# Exploring a minibinder's interface with a DUF2946 protein

The target was a DUF2946 family protein from Undibacterium. Its binding site spanned helices, strands and loops, mixing aromatic and aliphatic side chains with polar and charged ones.

Target sequence: MDDIVKAAMLKWPDVPDCYGWLALDARGQWRMRDEACQRTGGAGDIIRNPALQAFIGRNYQSDEAGNWYFQNGPQRVFVELEVCPWICSLTPEGIRLHTGAALTSISAVLIDEQQRFYLTGENKLCLLDDRDTELLINCIQAESPENALEVLDIWLENPAGGSLHVRLPGQRNTLPVQFAKTTEMQAQFPYIRKPAP

Starting minibinder, 86 residues: RRFRRRVRRLFRRYVRRYLEASDEEKLRVFSPYMTLLLRLLNDDDDPEDEGFVPLAFLYMLPMRHMPDEDLEEFLEEFEEFAENAD

The predicted pose of the binder on its target:
């Protein structure tokens, strides 16, 4: 947490919490939702400035109830989540979270009933940016790389009846791929998608 | 330093307009200024503004929720930090 944030918190301790203005989408983009957008339920405008993205990312945290927020100086700015609190992407250097941090200890890959992919690790549930789905599929252990999609498709017909493993970039060990319903994931990793006063 | 001057001017206009507005109109004053700020920040790609950009965001969003009696002091604090941002 930045020193200027800490100083502002001490000087202005009574600033009310902010709801509805900030969102995190399924591709890890921060979005600003003005009052018209909030009324209509729109996604909001993407925050594209890199310094602002970094500022939000390094001040992003949750409360004990599972609400996620950006600590904007004296004000908690609660985040509406399209899917879940962490979004990740695959890079040549490893796994990157939407906050800019690295995810270095990974336990498993999960697939939900909508065929979204997730990584679990460091006590986090991280939705894979859908633009990296093909890259993840190509990491599936198969007799040859061109068979990876077929192996996945067969496994999805009966996930409990077989095993599926991936080897991600920068990871020495393979990881199990597991099917889980979104309700099961939220029971294990509780969070609130739409914080409210 | 045209970008920073535009942002500081935006803040002053918001505070003036908000304090002069009737209670009914105050509910709608903030949103256009926040939208304009986001457009200015998204259009700025100068790495020298790296320290200023978080400062601008840090101060603008809370202004919507601050009591009138604190708002001028909050603006003055922003102005002081903005003059010294790298």
């Amino acid at each position: 947490m930045d020193d200027i944030v800490k100083a502002a918190m001490l000087k202005w301790p009574d600033v009310p919490d902010c709801y509805g203005w900030l969102a995190l989408d399924a591709r890890g983009q921060w979005r600003m939702r003005d009052e018209a957008c909030q009324r209509t339920g729109g996604a909001g405008d993407i925050i594209r400035n890199p310094a602002l993205q970094a500022f939000i990312g390094r001040n992003y945290q949750s409360d004990e109830a599972g609400n996620w927020y950006f600590q904007n100086g004296p004000q908690r700015v609660f985040v509406e989540l399209e899917v879940c609190p962490w979004i990740c992407s695959l890079t040549p250097e490893g796994i990157r979270l939407h906050t800019g941090a690295a995810l270095t200890s990974i336990s498993a890959v999960l697939i939900d009933e909508q065929q979204r992919f997730y990584l679990t690790g460091e006590n986090k549930l991280c939705l894979l940016d859908d633009r990296d789905t093909e890259l993840l599929i190509n990491c599936i252990q198969a007799e040859s790389p061109e068979n990876a999609l077929e192996v996945l498709d067969i496994w999805l017909e009966n996930p409990a009846g077989g095993s599926l493993h991936v080897r991600l970039p920068g990871q020495r060990n393979t990881l199990p791929v597991q099917f889980a319903k979104t309700t099961e994931m939220q029971a294990q990793f509780p969070y609130i998608r739409k914080p409210a006063p | 330093r045209r970008f920073r001057r535009r942002v500081r001017r935006l803040f002053r206009r918001y505070v003036r307009r908000y304090l002069e507005a009737s209670d009914e109109e105050k509910l709608r004053v903030f949103s256009p200024y926040m939208t304009l700020l986001l457009r200015l920040l998204n259009d700025d790609d100068d790495p020298e503004d790296e320290g200023f950009v978080p400062l601008a965001f840090l101060y603008m969003l809370p202004m919507r929720h601050m009591p009138d009696e604190d708002l001028e002091e909050f603006l003055e604090e922003f102005e002081e930090f903005a003059e010294n941002a790298d």

The binder's second helix lay against target W21, M32 and the I46 to N49 loop. Its third helix covered target L52, F55 and F70, while its fourth met target K11 and W12.

Each variant was built on the running best and compared with it. All structures and binding effects here were computed, and only experiments could confirm them.

## 1. M66->F

Binder M66, in the loop after helix 3, rested against target W12. With phenylalanine there, the variant ranked worse. The ring kept W12 and also reached target V15, so the contacts did not explain the decline. Methionine stayed.

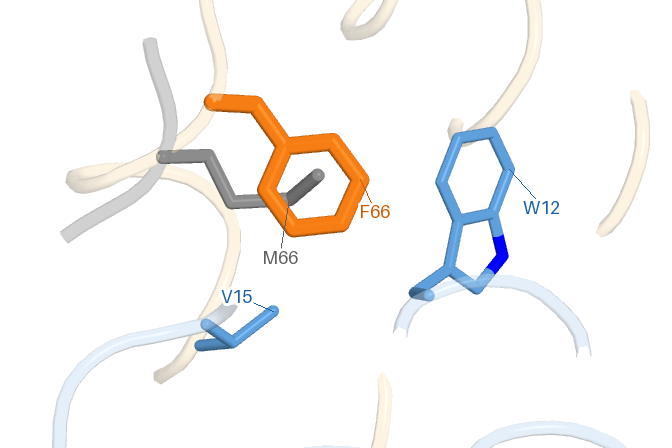
M66->F beside target W12 and V15, with the old side chain gray, the new one orange and target residues blue. Dashes in these pictures mark polar contacts in a single prediction; only those that persist from model to model count as bonds in the text.

## 2. T35->E + L38->T

On binder helix 2, T35 hydrogen-bonded to target D34, and L38 nestled against target M32 and I47. Replacing both was predicted to be severely damaging, and the complex could not be modelled reliably. Glutamate may have been repelled by D34, and threonine may have covered the nonpolar patch poorly, but neither was tested alone.

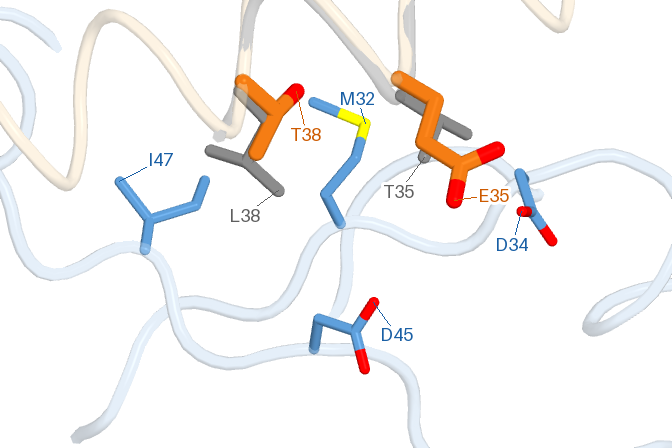
T35->E and L38->T with target M32, D34, D45 and I47.

## 3. F81->R

F81, on binder helix 4, only grazed target I4. Arginine was predicted to improve binding, and this variant became the running best.

R81 made just glancing contact with target I4 and A7. Elsewhere, binder L55 gained target I4, while binder L61 lost target C18. A charged side chain may have suited this peripheral position better than an underused aromatic ring, although no strong new interaction accounted for the gain.

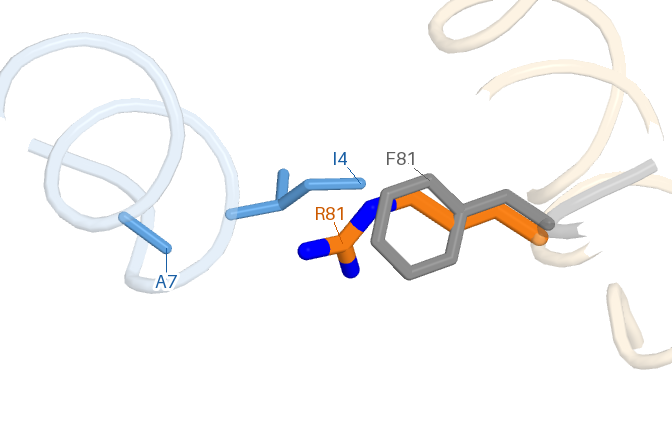
F81->R near target I4 and A7.

## 4. S31->T + L55->D

Binder S31 formed a hydrogen bond with target E35, and binder L55 leaned on target I4. Predicted affinity was much lower after the double substitution.

T31 preserved the hydrogen bond, but D55 hardly reached I4, and binder E73 and E77 lost their interactions with target W12. Placing a carboxylate beside a hydrophobic residue was a plausible cause, though threonine could have contributed.

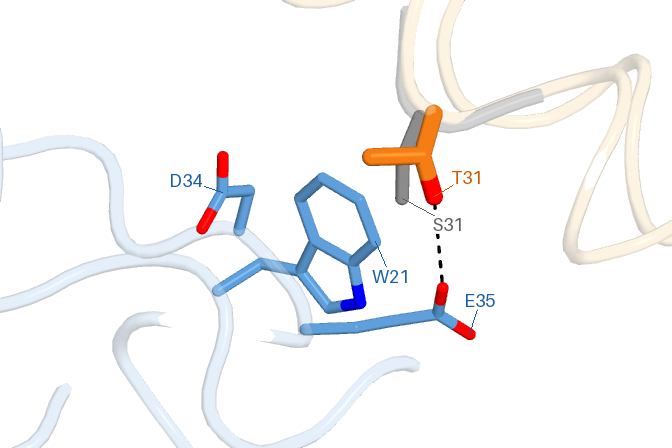
S31->T with target W21, D34 and E35.

## 5. F57->H + R81->N

Binder F57, on helix 3, sat among target M32, L52 and F70, with a backbone hydrogen bond to target N72. Binder R81 skimmed target I4 and A7. The variant was far inferior by the score and yielded no dependable binding geometry. The smaller, more polar histidine probably fitted that hydrophobic cluster badly, but its effect could not be separated from the loss of arginine.

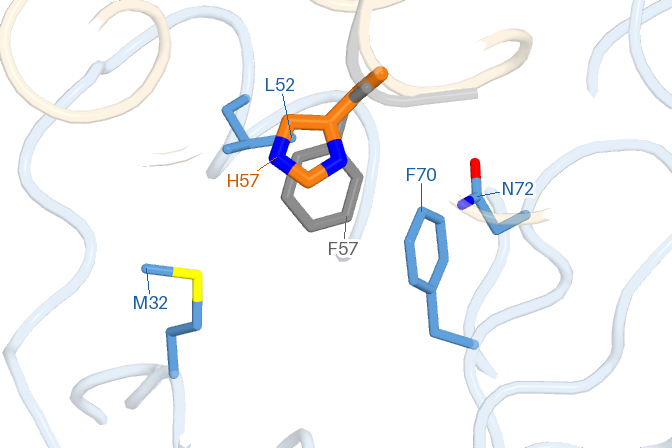
F57->H with target M32, L52, F70 and N72.

## 6. H65->P + D70->E

At the end of binder helix 3, H65 touched target P16 and hydrogen-bonded to target Q75. Binder D70 lay against target W12. This pair was predicted to impair binding greatly.

Neither new residue held a consistent contact, and binder L58 lost target F55 and N72. Proline lacks the backbone NH used in helical hydrogen bonds, so it may have distorted the helix end and shifted the interface.

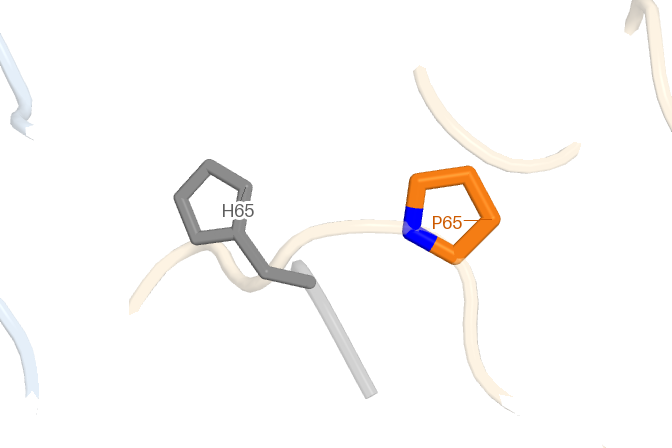
H65->P, with the old binder laid onto the new pose and no target residue close enough to draw.

## 7. D70->E

Here binder D70, next to target W12 on helix 4, was lengthened on its own. The substitution was predicted to be tolerated, leaving the ranking about level and the running best unchanged. E70 kept both the charge and the W12 contact. That pointed to proline as the likely problem in the previous variant.

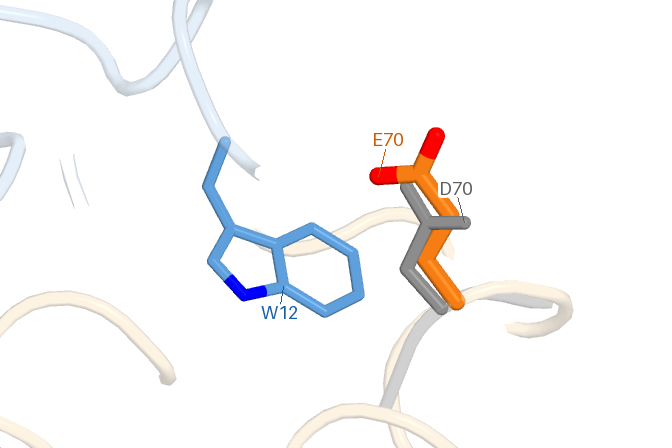
D70->E beside target W12.

## 8. P54->D

Binder P54, early in helix 3, pressed against target F55. Aspartate gave a lower predicted affinity. It retained F55 and formed a salt bridge with target R58, but it also approached the negative charge of target D2. That repulsion, or the cost of partly burying a short charged side chain, may have outweighed the new pairing.

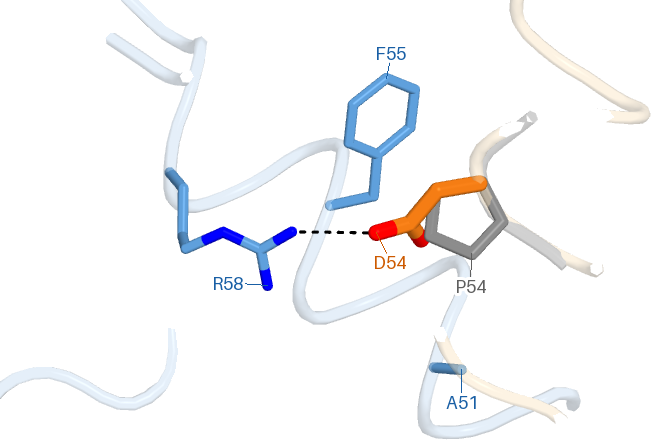
P54->D with target A51, F55 and R58.

## 9. S31->K

Lysine replaced binder S31, the hydrogen-bond partner of target E35. The result ranked far worse.

K31 still touched E35 but came near the positively charged target R39. Further along helix 2, binder T35 lost its bond to target D34, and binder L38 lost target I47. The long, positive side chain probably unsettled this helix, despite having an acidic neighbour.

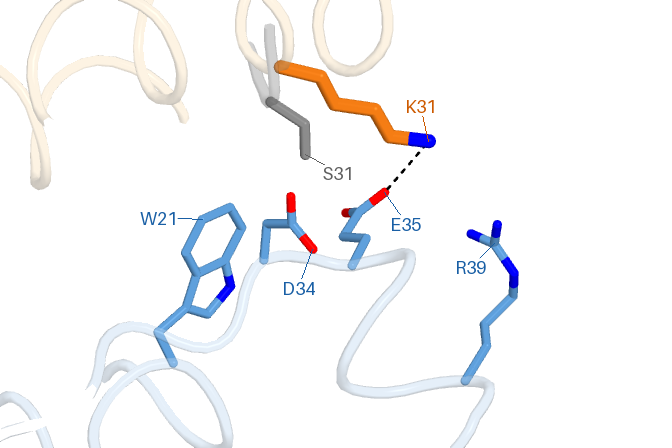
S31->K with target W21, D34, E35 and R39.

## 10. N42->L

Binder N42 hydrogen-bonded to the backbone of target I46, R48 and N49, and also lay against R48. Leucine was predicted to be damaging.

L42 found nonpolar contacts with target M32 and I47, while binder T35, L38 and L41 each lost an interaction. Leucine resembles asparagine in size but has no side-chain amide, and the new packing apparently could not replace the hydrogen bonds to the target loop.

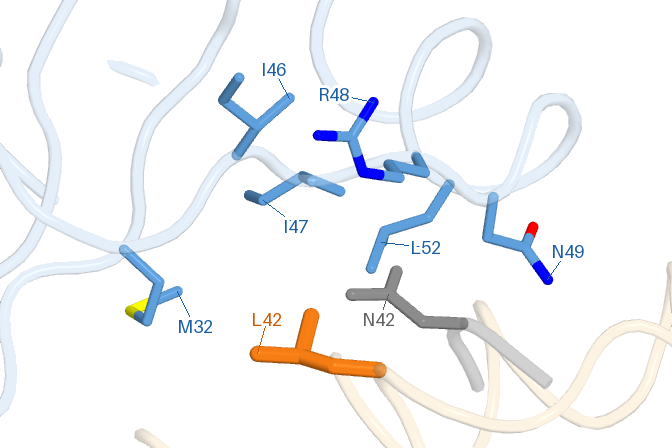
N42->L with target M32, L52 and the I46 to N49 loop.

## 11. L58->Q + P62->I

In binder helix 3, L58 contacted target I4, F55 and G73 and made a backbone hydrogen bond to target N72. Binder P62 touched target P74. Together, the substitutions were predicted to be advantageous, and both joined R81 in the running best.

Q58 kept the backbone bond and settled against N72. I62 reached across target M9, V15, P74 and Q75, and binder L61 gained a backbone hydrogen bond to Q75. Broader packing and removal of a proline from the helix could explain the gain, but neither substitution was isolated.

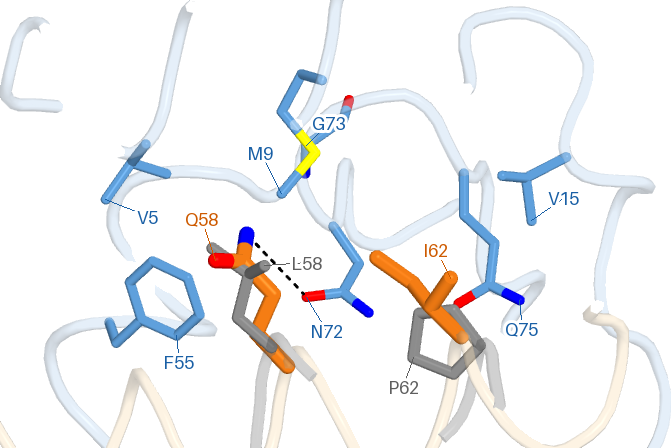
L58->Q and P62->I with target residues including M9, V15, F55, N72 and Q75.

## 12. L27->A + D44->K + V53->I + P54->E

Binder L27 brushed target E35, and binder D44 made a backbone hydrogen bond to target N49. Binder V53 met target N49 and L52, while binder P54 met target A51 and F55. Predicted affinity was about the same, so the running best was retained.

K44 and I53 preserved their predecessors' contacts, and A27 remained marginal. E54 touched F55 and paired with target R58, without the close approach to target D2 seen for aspartate. Its extra length may have helped, or gains and losses among the substitutions may have cancelled.

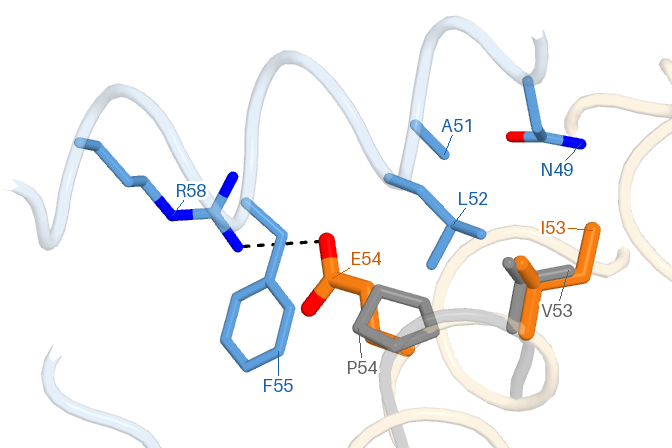
V53->I and P54->E with target N49, A51, L52, F55 and R58.

## 13. L55->Q + D70->E

In the running best, binder L55 had no persistent target partner, and binder D70 only skimmed target W12. This variant was inferior by the score.

The contacts were essentially unchanged and offered no explanation. Since D70->E had been tolerated in an earlier background, suspicion fell on glutamine, which may have supported the binder's own fold less well than leucine.

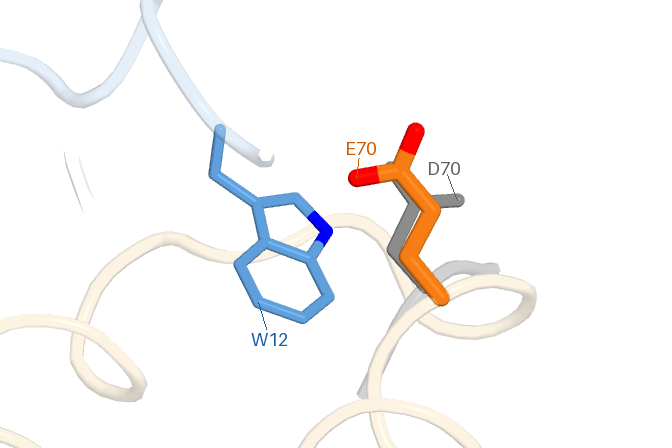
D70->E next to target W12.

## 14. K26->R + E50->R + L61->M + F74->E

Binder K26 had no lasting target contact, and binder E50 lay against target A51. Binder L61 made a backbone hydrogen bond to target Q75, while binder F74 rested on target W12. The combination ranked better, and all four substitutions entered the running best.

E74 stayed against W12, hydrogen-bonded to it and formed a salt bridge with target K11. M61 kept its backbone bond and added target V77. R26 still had no regular partner, and R50 only grazed A51. Binder Y59 also gained W12, although Q58 lost its backbone bond to target N72. Better polar matching around K11 and W12, along with the methionine's packing, plausibly helped, but the credit belonged to the set.

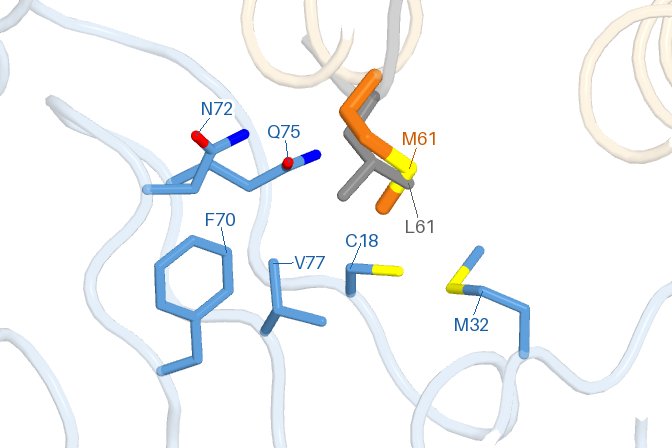
L61->M with target C18, M32, F70, N72, Q75 and V77.

## 15. E74->D

This substitution shortened binder E74, which engaged both target K11 and W12. It was predicted to be tolerated, with little change in rank, and glutamate stayed.

D74 held the K11 salt bridge but lost the W12 interactions, while binder P54 gained target A51 and binder I62 gained target Q75. The charge may have mattered more than the hydrogen bond, or those added contacts may have compensated.

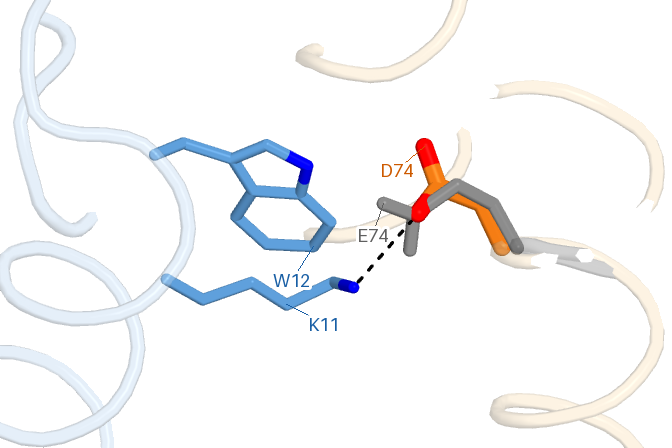
E74->D with target K11 and W12.

## 16. F30->L + L38->D + P54->I + E77->N

Binder F30 lay against target W21, and binder L38 against target M32, D45 and I47. Binder P54 touched target F55, while binder E77 paired with target K11. Changing all four was predicted to impair binding severely.

L30 and N77 held no regular contacts, D38 sat near the like-charged target D45, and neighbouring helix 2 interactions disappeared. I54 did reach target I4 as well as F55. As in variant 2, a polar residue at binder position 38 was a likely liability, though again it came with other substitutions.

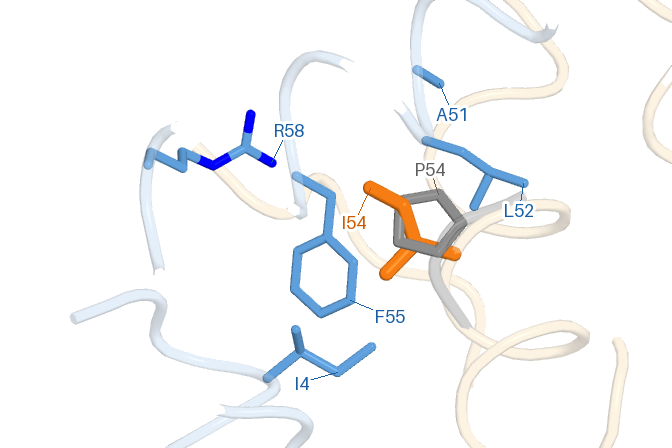
P54->I with target I4, A51, L52, F55 and R58.

## 17. N42->Y + V53->Y + L55->Y + F57->E

Binder N42 bonded to the backbone of target I46, R48 and N49, and binder V53 fitted against target N49, A51 and L52. Binder L55 touched target I4, while binder F57 occupied the target's M32, L52 and F70 cluster.

The variant ranked far worse, with no trustworthy placement on the target. The tyrosines may have crowded the interface, and glutamate would have put a charge among hydrophobic residues, but no single cause could be assigned.

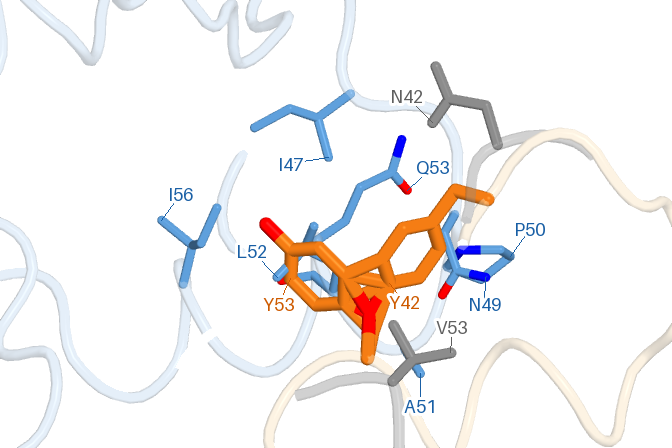
N42->Y and V53->Y, with the variant laid onto the earlier design's pose, near target residues including I47, N49, A51 and L52.

## The final design and what the target wants

The overall best was variant 14, carrying K26->R + E50->R + L58->Q + L61->M + P62->I + F74->E + F81->R. It ranked far better than the start, and its interface was predicted with confidence.

Final sequence: RRFRRRVRRLFRRYVRRYLEASDEERLRVFSPYMTLLLRLLNDDDDPEDRGFVPLAFQYMMIMRHMPDEDLEEELEEFEERAENAD

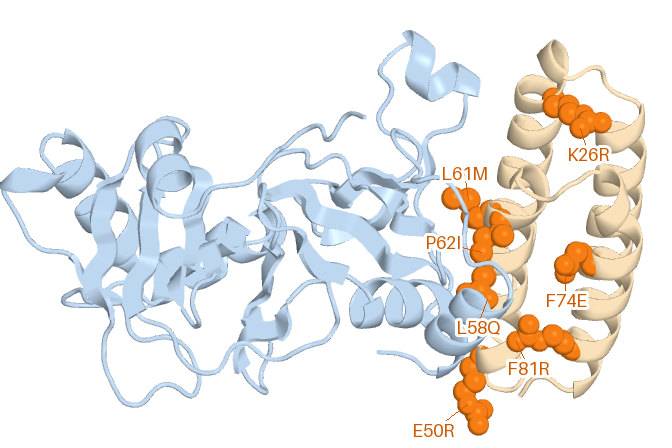
The final complex, with the target pale blue, the binder pale orange and side chains that differ from the start as orange spheres.

The predictions favored a hydrophobic centre, with binder F57 against target M32, L52 and F70, and binder F30, M34 and L38 covering target W21, M32 and I47. Beside it, they favored asparagine at binder position 42 to hydrogen-bond with the target loop's backbone, and small hydroxyl residues at binder positions 31 and 35 facing target E35 and D34.

Across the rest of the interface, the better-ranked combinations placed binder Q58 against target N72, with nonpolar M61 and I62 reaching target V77, V15 and P74. Acidic residues at binder positions 74 and 77 complemented target K11, and arginine was preferred to phenylalanine at binder position 81.

The predictions argued against lysine at binder position 31, leucine at 42, aspartate at 54 and phenylalanine at 66. Less directly, combined substitutions warned against proline at 65 and polar replacements at 38, 55 and 57. An added contact or salt bridge was not enough by itself: the favored designs gained interactions while keeping the hydrophobic centre and the hydrogen bonds of binder N42.